Mutations in a minibinder against a Bacteroidota arylesterase

The target was an arylesterase from Bacteroidota, possibly a single domain of the full protein. Its binding site ran from a short strand and a polar loop across neighbouring helices to a patch rich in aromatic residues.

Target sequence: MKKRKLVCLGDSLTEGYGVERVYWWSELLDRTLDIEIVNEGISGDTTGGMLARFKTSVIDHDPSHLLITGGTNDLYFGIPNHYIISNIMAMTRQARYRGIISVIGIPTPFFPPEPQSRHTFQEGMDYVKLIESYQEELRRYAKEDEFEVIDFSLNMEPHLFLEDGLHANEEGHRQMYKNARPILERIFDL

Starting minibinder, 63 residues: MRPSDEERLLSFFYSVKNYFDYVGREPTEADVEFFYKKLGSGLKAYEFEEIRKRFFEFLKENR

Backbone model:
Amino acid sequence: MKKRKLVCLGDSLTEGYGVERVYWWSELLDRTLDIEIVNEGISGDTTGGMLARFKTSVIDHDPSHLLITGGTNDLYFGIPNHYIISNIMAMTRQARYRGIISVIGIPTPFFPPEPQSRHTFQEGMDYVKLIESYQEELRRYAKEDEFEVIDFSLNMEPHLFLEDGLHANEEGHRQMYKNARPILERIFDL
Amino acid sequence: MRPSDEERLLSFFYSVKNYFDYVGREPTEADVEFFYKKLGSGLKAYEFEEIRKRFFEFLKENR
């Protein structure tokens, strides 16, 4: 009964920033799949913040599965891939210790609305390329360690984003739902 | 069920602390303000002055 519960741990891409709850990809999954979906997205969160709240945001829900989607905000501040992935792996180890199965979410891309919008906090850093490099490394790491993956980046084209080019609009949330649904159907044998 | 306002604040504090632990220096008040402007959209339950004050209290307790 309670073994079919998924906690979605993440940032604004998980919370549903900028669109009404009815359009959130997590809400769409909750209404269409016979599993309980818990949204533990916090806009602005980093993988360090996600790890720090792991007990209250994940363990206390007693889920069967955990979806971890993070790192976009870490990259904005120039934190390197291996540090971010180390935090994600720490989360997966805490989940495994408690019998919770982890799923790795690949974050959506960034389509800067203006050329100057490409920059991170640090001068000379290309946020688009940092996200792309992180996505590739995260995919490889998840594959090598045999994690299930939900790739939220698939078919995410510029028109599916709000004007900031970072957060999905309503149609973008529907695409993210389409990216997640078949993976979850298989994982939960639905 | 949404994360509580206190969980949002704690997550923000660790985001800032972990960054400055990584770069190897102490955060200043201006650093906290910069992080707040970029990451703090979900902290609507708090005025920035309270966030800043509580952040430095948090740092003293979590060295």

None of these binders was made or assayed, and all structures and outcomes were computed.

In the starting model, the binder's first helix lay along target residues I42, D45, T46 and A52 and reached as far as P80 and Y83. Its second helix covered the target's Y76, F77 and F121. Each mutant was built on the best design so far, called the reference, and compared with it. The starting design was the first reference.

1. Once S15L and F35I were made, the predicted interaction with the target was severely undermined. Binder S15, in the first helix, had hydrogen-bonded to target T46, while F35, in the second, had rested against target F77. The mutant could not be placed reliably on the target. Leucine has no hydroxyl and isoleucine no aromatic ring, so either loss could have mattered. Neither mutation was kept.

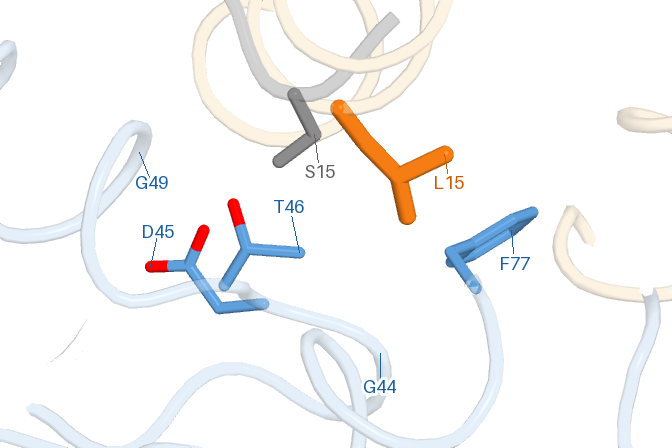
Binder mutation S15L, with the old side chain in gray, the new one in orange, and target residues G44, D45, T46, G49 and F77 in blue. Throughout, dashed lines are the polar contacts of just the one model drawn; only those that persist from model to model count as bonds in the text.

2. N18H with F34I yielded a binder predicted to grip the target more firmly than the reference. In the first helix, N18 had only grazed target G48 and G49, whereas H18 sat against G48 and hydrogen-bonded to target N87. In the second helix, I34 kept the contact with target F121 but gave up F77. Binder E7 also no longer lay close to the like charge of target E40. A histidine ring offers both a flat surface and polar nitrogens, which plausibly suited this spot, although the mutations were not tried separately. This mutant became the reference.

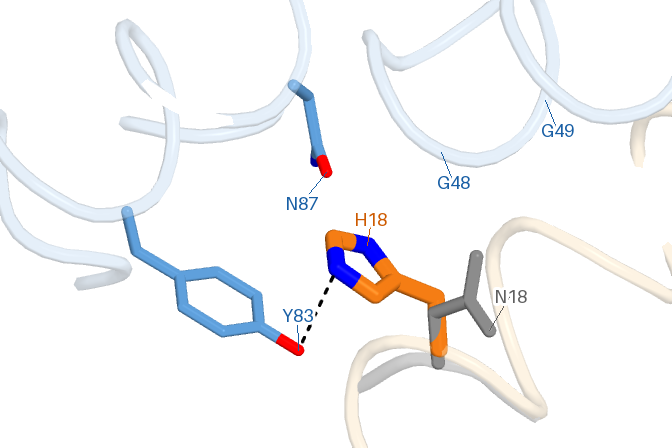
Binder mutation N18H beside target G48, G49, Y83 and N87.

3. The F35L and K38R mutant was assessed against the reference, and its predicted binding was judged worse. In the second helix, L35 still met target F77 and added F121. R38 kept target Y76 and gained a hydrogen bond to Y127, but lost F77. Elsewhere, binder S11 reached target I42 and binder Y19 and F20 reached target F121, while binder Y22 left target I79. The added contacts did not yield a better design, perhaps because the fit around F77 mattered more. The reference was unchanged.

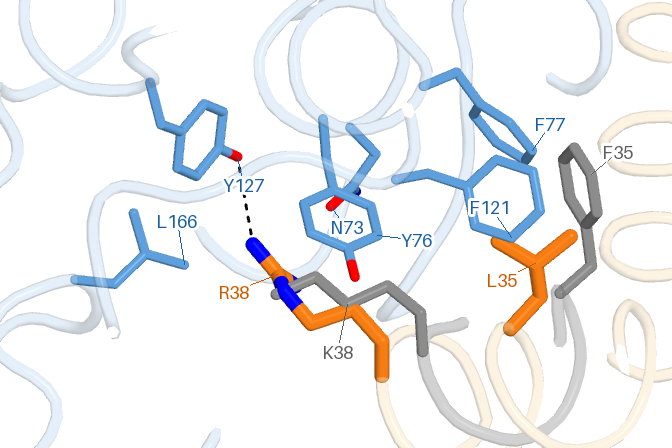
Binder mutations K38R and F35L among target N73, Y76, F77, F121 and Y127.

4. With P3F and S11R in place, the modelled interaction was greatly weakened. Binder P3, in the opening loop, had lain against target E40 and I42. S11, in the first helix, had hydrogen-bonded to target D45 and the backbone of G49. No dependable arrangement of the complex emerged. Arginine may have been too long for a spot where serine reached the target backbone, though the bulkier residue at position 3 could have contributed. Both were discarded.

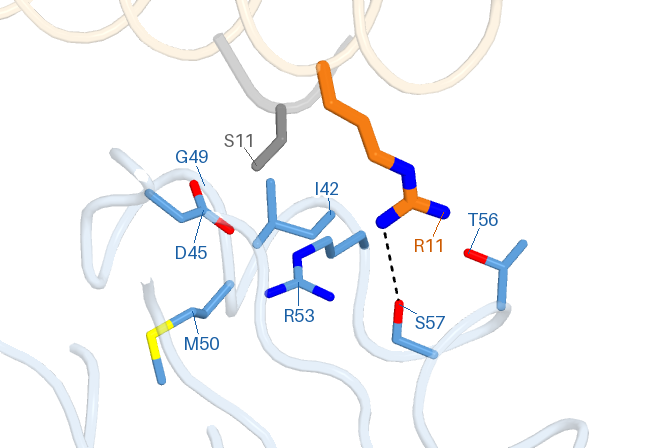
Binder mutation S11R near target I42, D45, G49, R53 and T56.

5. Y19M with K38I gave a binder expected to hold the target far less firmly than the reference. In the first helix, Y19 had touched both target F77 and I79, but M19 reached only I79. I38 kept the lysine's contacts with target Y76 and F77 and added F121. Binder P3 also lost target E40, and binder Y22 lost target I79. Removing an aromatic neighbour of F77 was a plausible cause, but a short, branched residue at position 38 may also have fitted poorly. The reference stood.

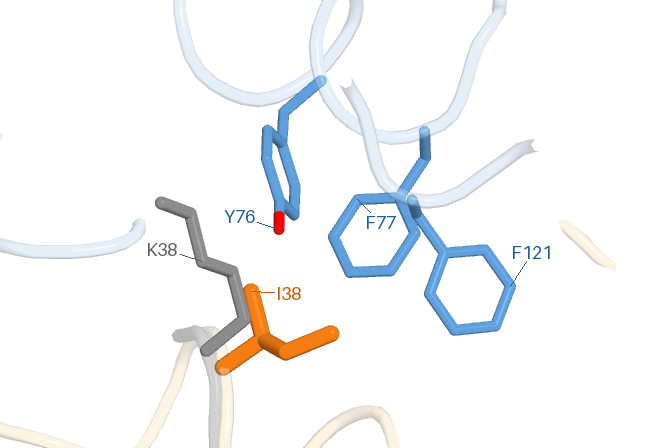
Binder mutation K38I with target Y76, F77 and F121.

6. The S15E and L39N mutant was compared with the reference, and its computed binding was far worse. It removed the serine that bonded to target T46 and the second-helix leucine that nestled against target G44, N73 and F77. Its position on the target was uncertain. Glutamate would have brought a negative charge near target D45, and asparagine a polar amide against F77, either of which could have been costly. Neither was carried forward.

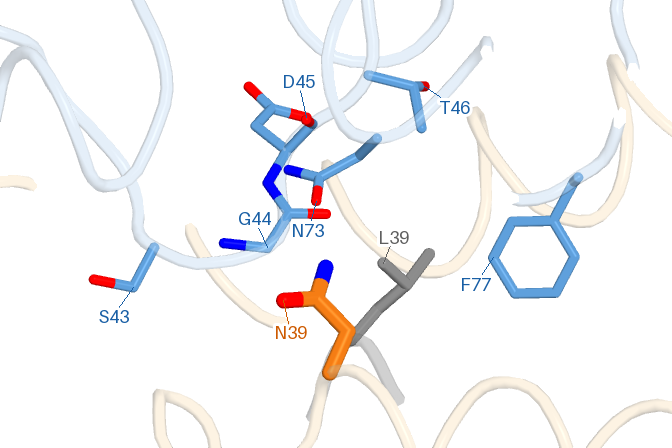
Binder mutation L39N, with the mutant laid onto the reference's pose, near target G44, T46, N73 and F77.

7. Once Y14H and G42S were made, the predicted interaction was strengthened. H14, in the first helix, leaned on target A52 just as the tyrosine had. Binder G42, in the loop after the second helix, had made no lasting contact, but S42 hydrogen-bonded to the backbone of target S43. This small polar anchor was the more visible explanation, although a contribution from H14 could not be excluded. The mutant became the reference, carrying N18H and F34I with it.

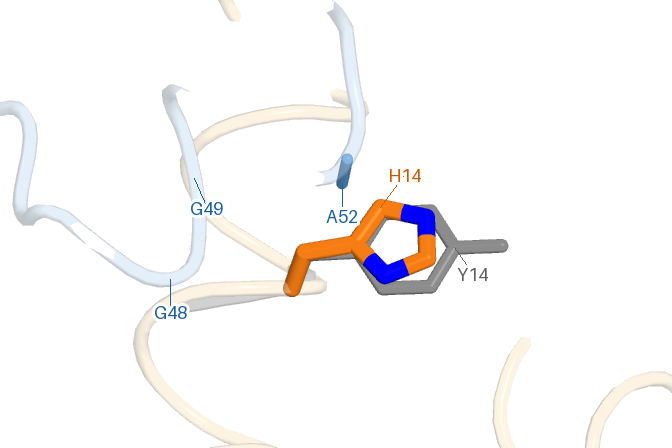
Binder mutation Y14H beside target G48, G49 and A52.

8. M1Q with R8N yielded a binder predicted to grip less firmly than the reference. Binder position 1 made no steady contact in either form. In the first helix, N8 still touched target I42 but lacked the salt bridge that R8 had made with target E15. Binder H18 also moved its hydrogen bond from target N87 to the backbone of G48. A short, neutral amide cannot replace a charge pair, which probably accounted for some of the decline. Both mutations were dropped.

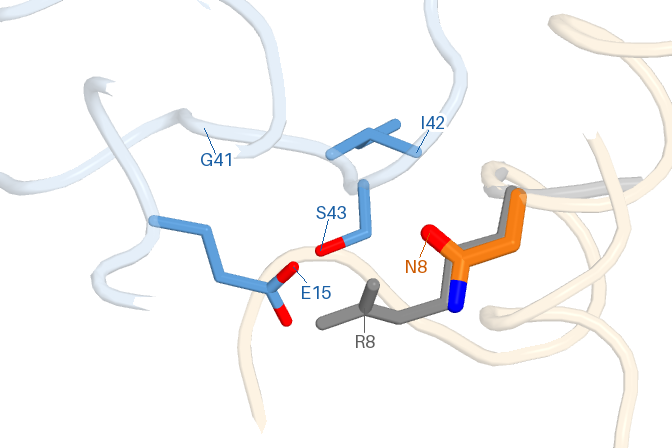
Binder mutation R8N near target E15, G41, I42 and S43.

9. The E7F and S11A mutant was weighed against the reference, and its modelled binding was judged much worse. In the first helix, E7 had hydrogen-bonded to target T56, and S11 to target D45 and G49. The mutant had no trustworthy placement from which to read new contacts. Neither new side chain can form hydrogen bonds, so the loss of these polar links was a reasonable explanation. The reference was retained.

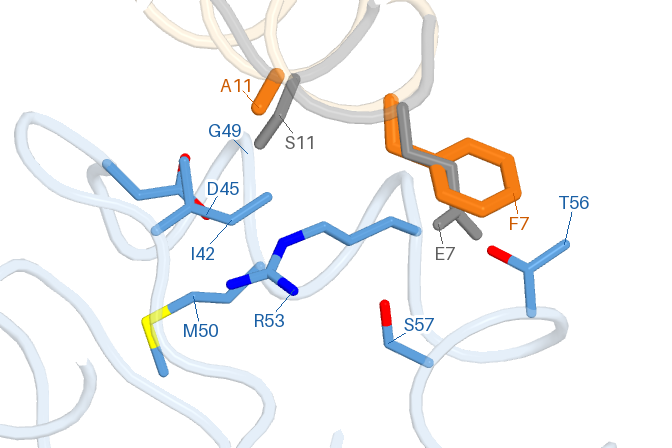
Binder mutations S11A and E7F with target I42, D45, G49, R53 and T56.

10. After P3V and L39M were introduced, the computed interaction was sharply undermined. Binder V3 kept the proline's contacts with target E40 and I42. M39 kept target G44 and F77 but lost N73, and binder Y19 gained target F121. Branched leucine may have filled this space better than flexible methionine, but such modest contact changes did not explain the size of the drop. Neither mutation was kept.

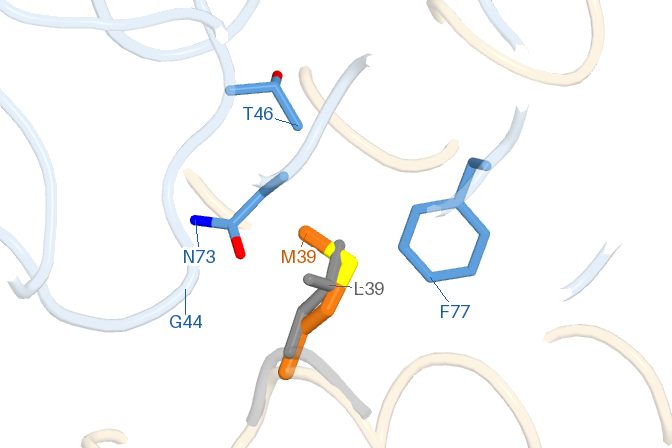
Binder mutation L39M among target G44, T46, N73 and F77.

11. R8M with S15R produced a binder expected to grip far less firmly than the reference. Binder R8 had paired with target E15, and S15 in this reference had hydrogen-bonded to both target D45 and T46. The modelling did not settle on a bound arrangement. Methionine could not supply the salt bridge, and arginine probably crowded the target loop that serine had fitted. The pair was set aside.

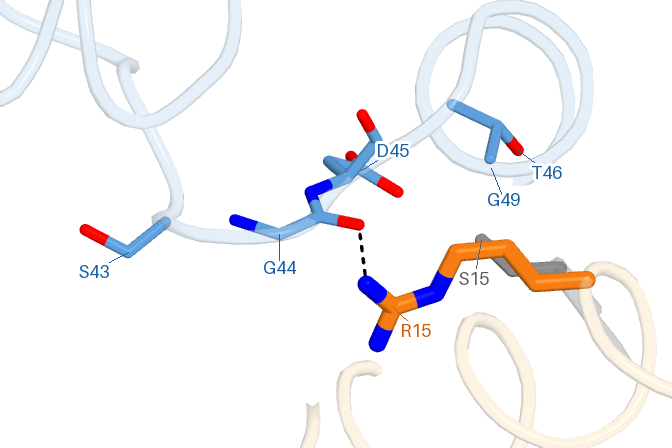
Binder mutation S15R beside target S43, G44, D45, T46 and G49.

12. The E7Y and L39Q mutant was assessed against the reference, and its predicted binding was far poorer. Binder E7 had bonded to target T56, and L39 had contacted target G44, N73 and F77. Where their replacements sat could not be determined. Glutamine's polar tip may have suited the F77 ring poorly, and tyrosine may not have reproduced the glutamate's bond. The reference stayed in place.

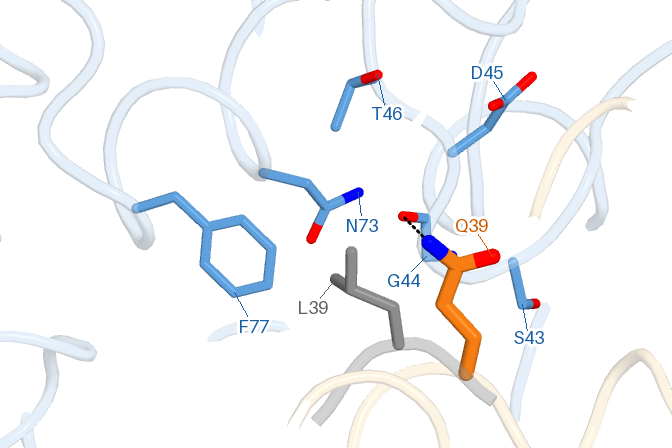
Binder mutation L39Q near target S43, G44, N73 and F77.

13. Once S11Y and S15Y were made, the modelled interaction was heavily undermined. The two binder serines, one helical turn apart, had shared target D45 as a hydrogen-bond partner and also bonded to G49 and T46, respectively. No reliable complex was obtained. Tyrosine retains a hydroxyl but carries it at the far end of a large ring, which suggested that size mattered here as well as polarity. Both mutations were discarded.

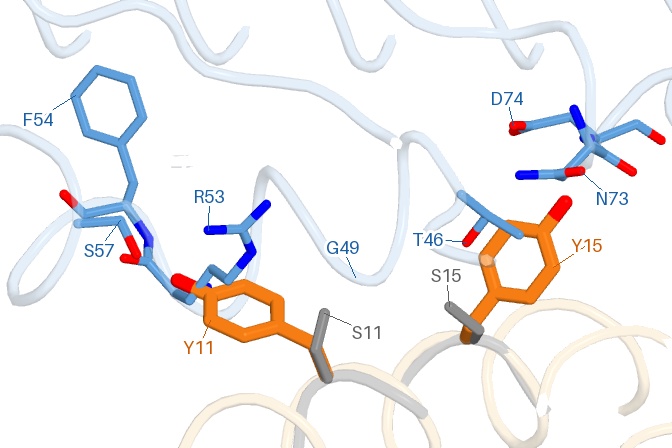
Binder mutations S11Y and S15Y, with the mutant laid onto the reference's pose, near target T46, G49, R53, F54 and N73.

14. M1I with F35D yielded a binder predicted to hold on much less firmly than the reference. Binder M1 had made no lasting contact, whereas F35 had lain against target F77. The mutant's placement was left in doubt. F35D was the likelier cause, since burying a carboxylate against a nonpolar ring strips it of water without providing a partner. Neither mutation was adopted.

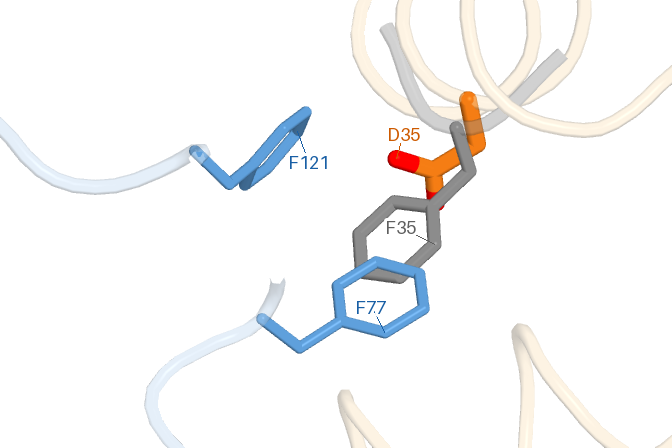
Binder mutation F35D with target F77 and F121.

15. The R2D and L39A mutant was compared with the reference, and its computed binding was judged far worse. In the opening loop, R2 had only brushed target N39, while D2 formed a salt bridge with target R21. A39, however, lost target N73 and F77 and scarcely reached G44. Binder Y19 gained a hydrogen bond to target Q122 and binder S42 settled against target S43, but binder S11 lost its bond to target G49. The gains apparently could not offset the space left by the leucine. The reference was unchanged.

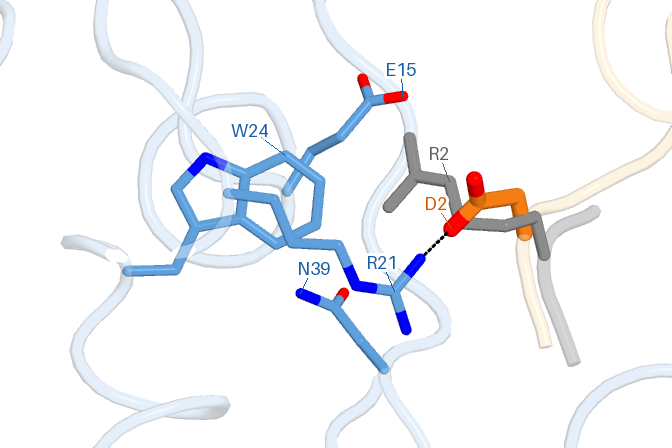
Binder mutation R2D near target E15, R21, W24 and N39.

16. With S15H and L39I made, the predicted interaction was greatly weakened. The mutant could not be positioned with any certainty. Histidine may have been too bulky to reproduce the serine's bonds to target D45 and T46. Isoleucine is as nonpolar as leucine but branches nearer the backbone, and may have fitted differently against target G44, N73 and F77. Both were dropped.

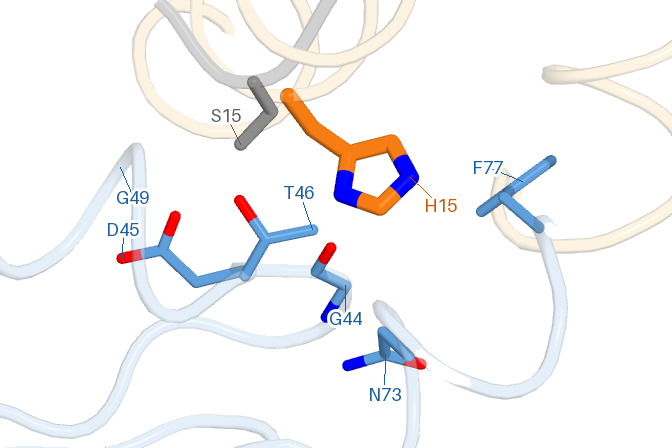
Binder mutation S15H among target G44, D45, T46, G49, N73 and F77.

17. R2Y with S11L gave a binder expected to grip far less firmly than the reference. Binder R2 had made only glancing contact with target N39, while S11 had bonded to target D45 and the G49 backbone. No convincing bound model resulted. A larger, nonpolar residue in the serine's polar niche seemed the more probable cause, though it was not isolated. Neither mutation was kept.

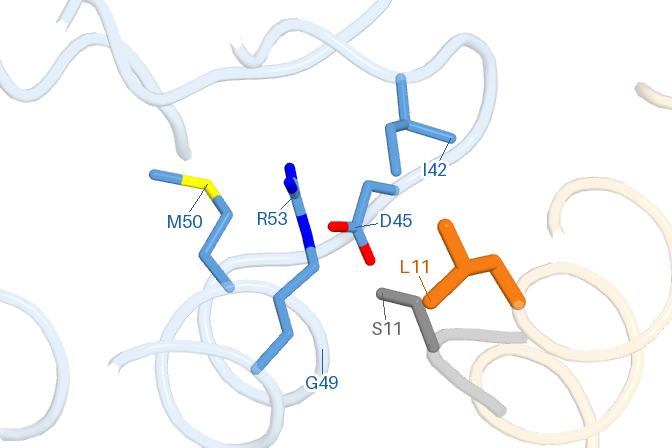
Binder mutation S11L beside target I42, D45, G49, M50 and R53.

The best design overall was mutant 7, which carried Y14H, N18H, F34I and G42S. Its predicted binding was far better than that of the starting design, and its interface was modelled with confidence.

Final sequence: MRPSDEERLLSFFHSVKHYFDYVGREPTEADVEIFYKKLGSSLKAYEFEEIRKRFFEFLKENR

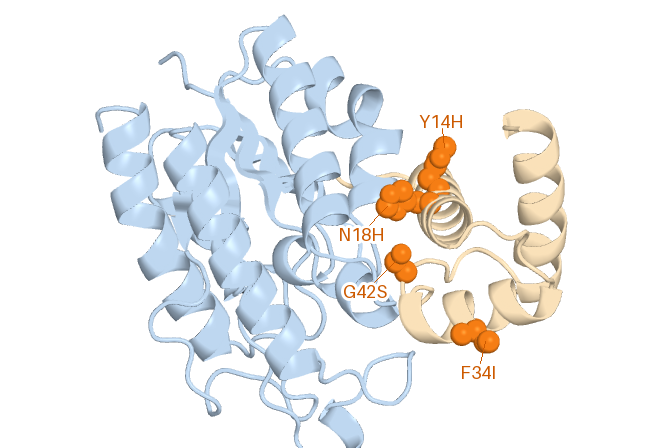
The whole final complex, with the target in pale blue, the binder in pale orange, and the side chains changed by Y14H, N18H, F34I and G42S as orange spheres.

Because the mutations came in pairs, the preferences at single positions remained inferences. Opposite target D45, T46 and G49, the predictions favored small hydrogen-bonding side chains, namely serine at binder positions 11 and 15. Around target F77, they favored leucine at binder position 39, aromatic rings at 19 and 35, and lysine at 38, with isoleucine accepted at 34. They also favored polar links from binder R8 to target E15, E7 to target T56, H18 to target N87 and S42 to the backbone of target S43, with histidine accepted at position 14.

The predictions argued against enlarging either central serine or removing its hydroxyl, giving up the R8 salt bridge, or placing a charge at binder position 35. Every mutant that replaced binder S11, S15 or L39 fared far worse, even when the leucine gave way to another nonpolar residue. The designs predicted to bind better kept these residues and added hydrogen bonds around them.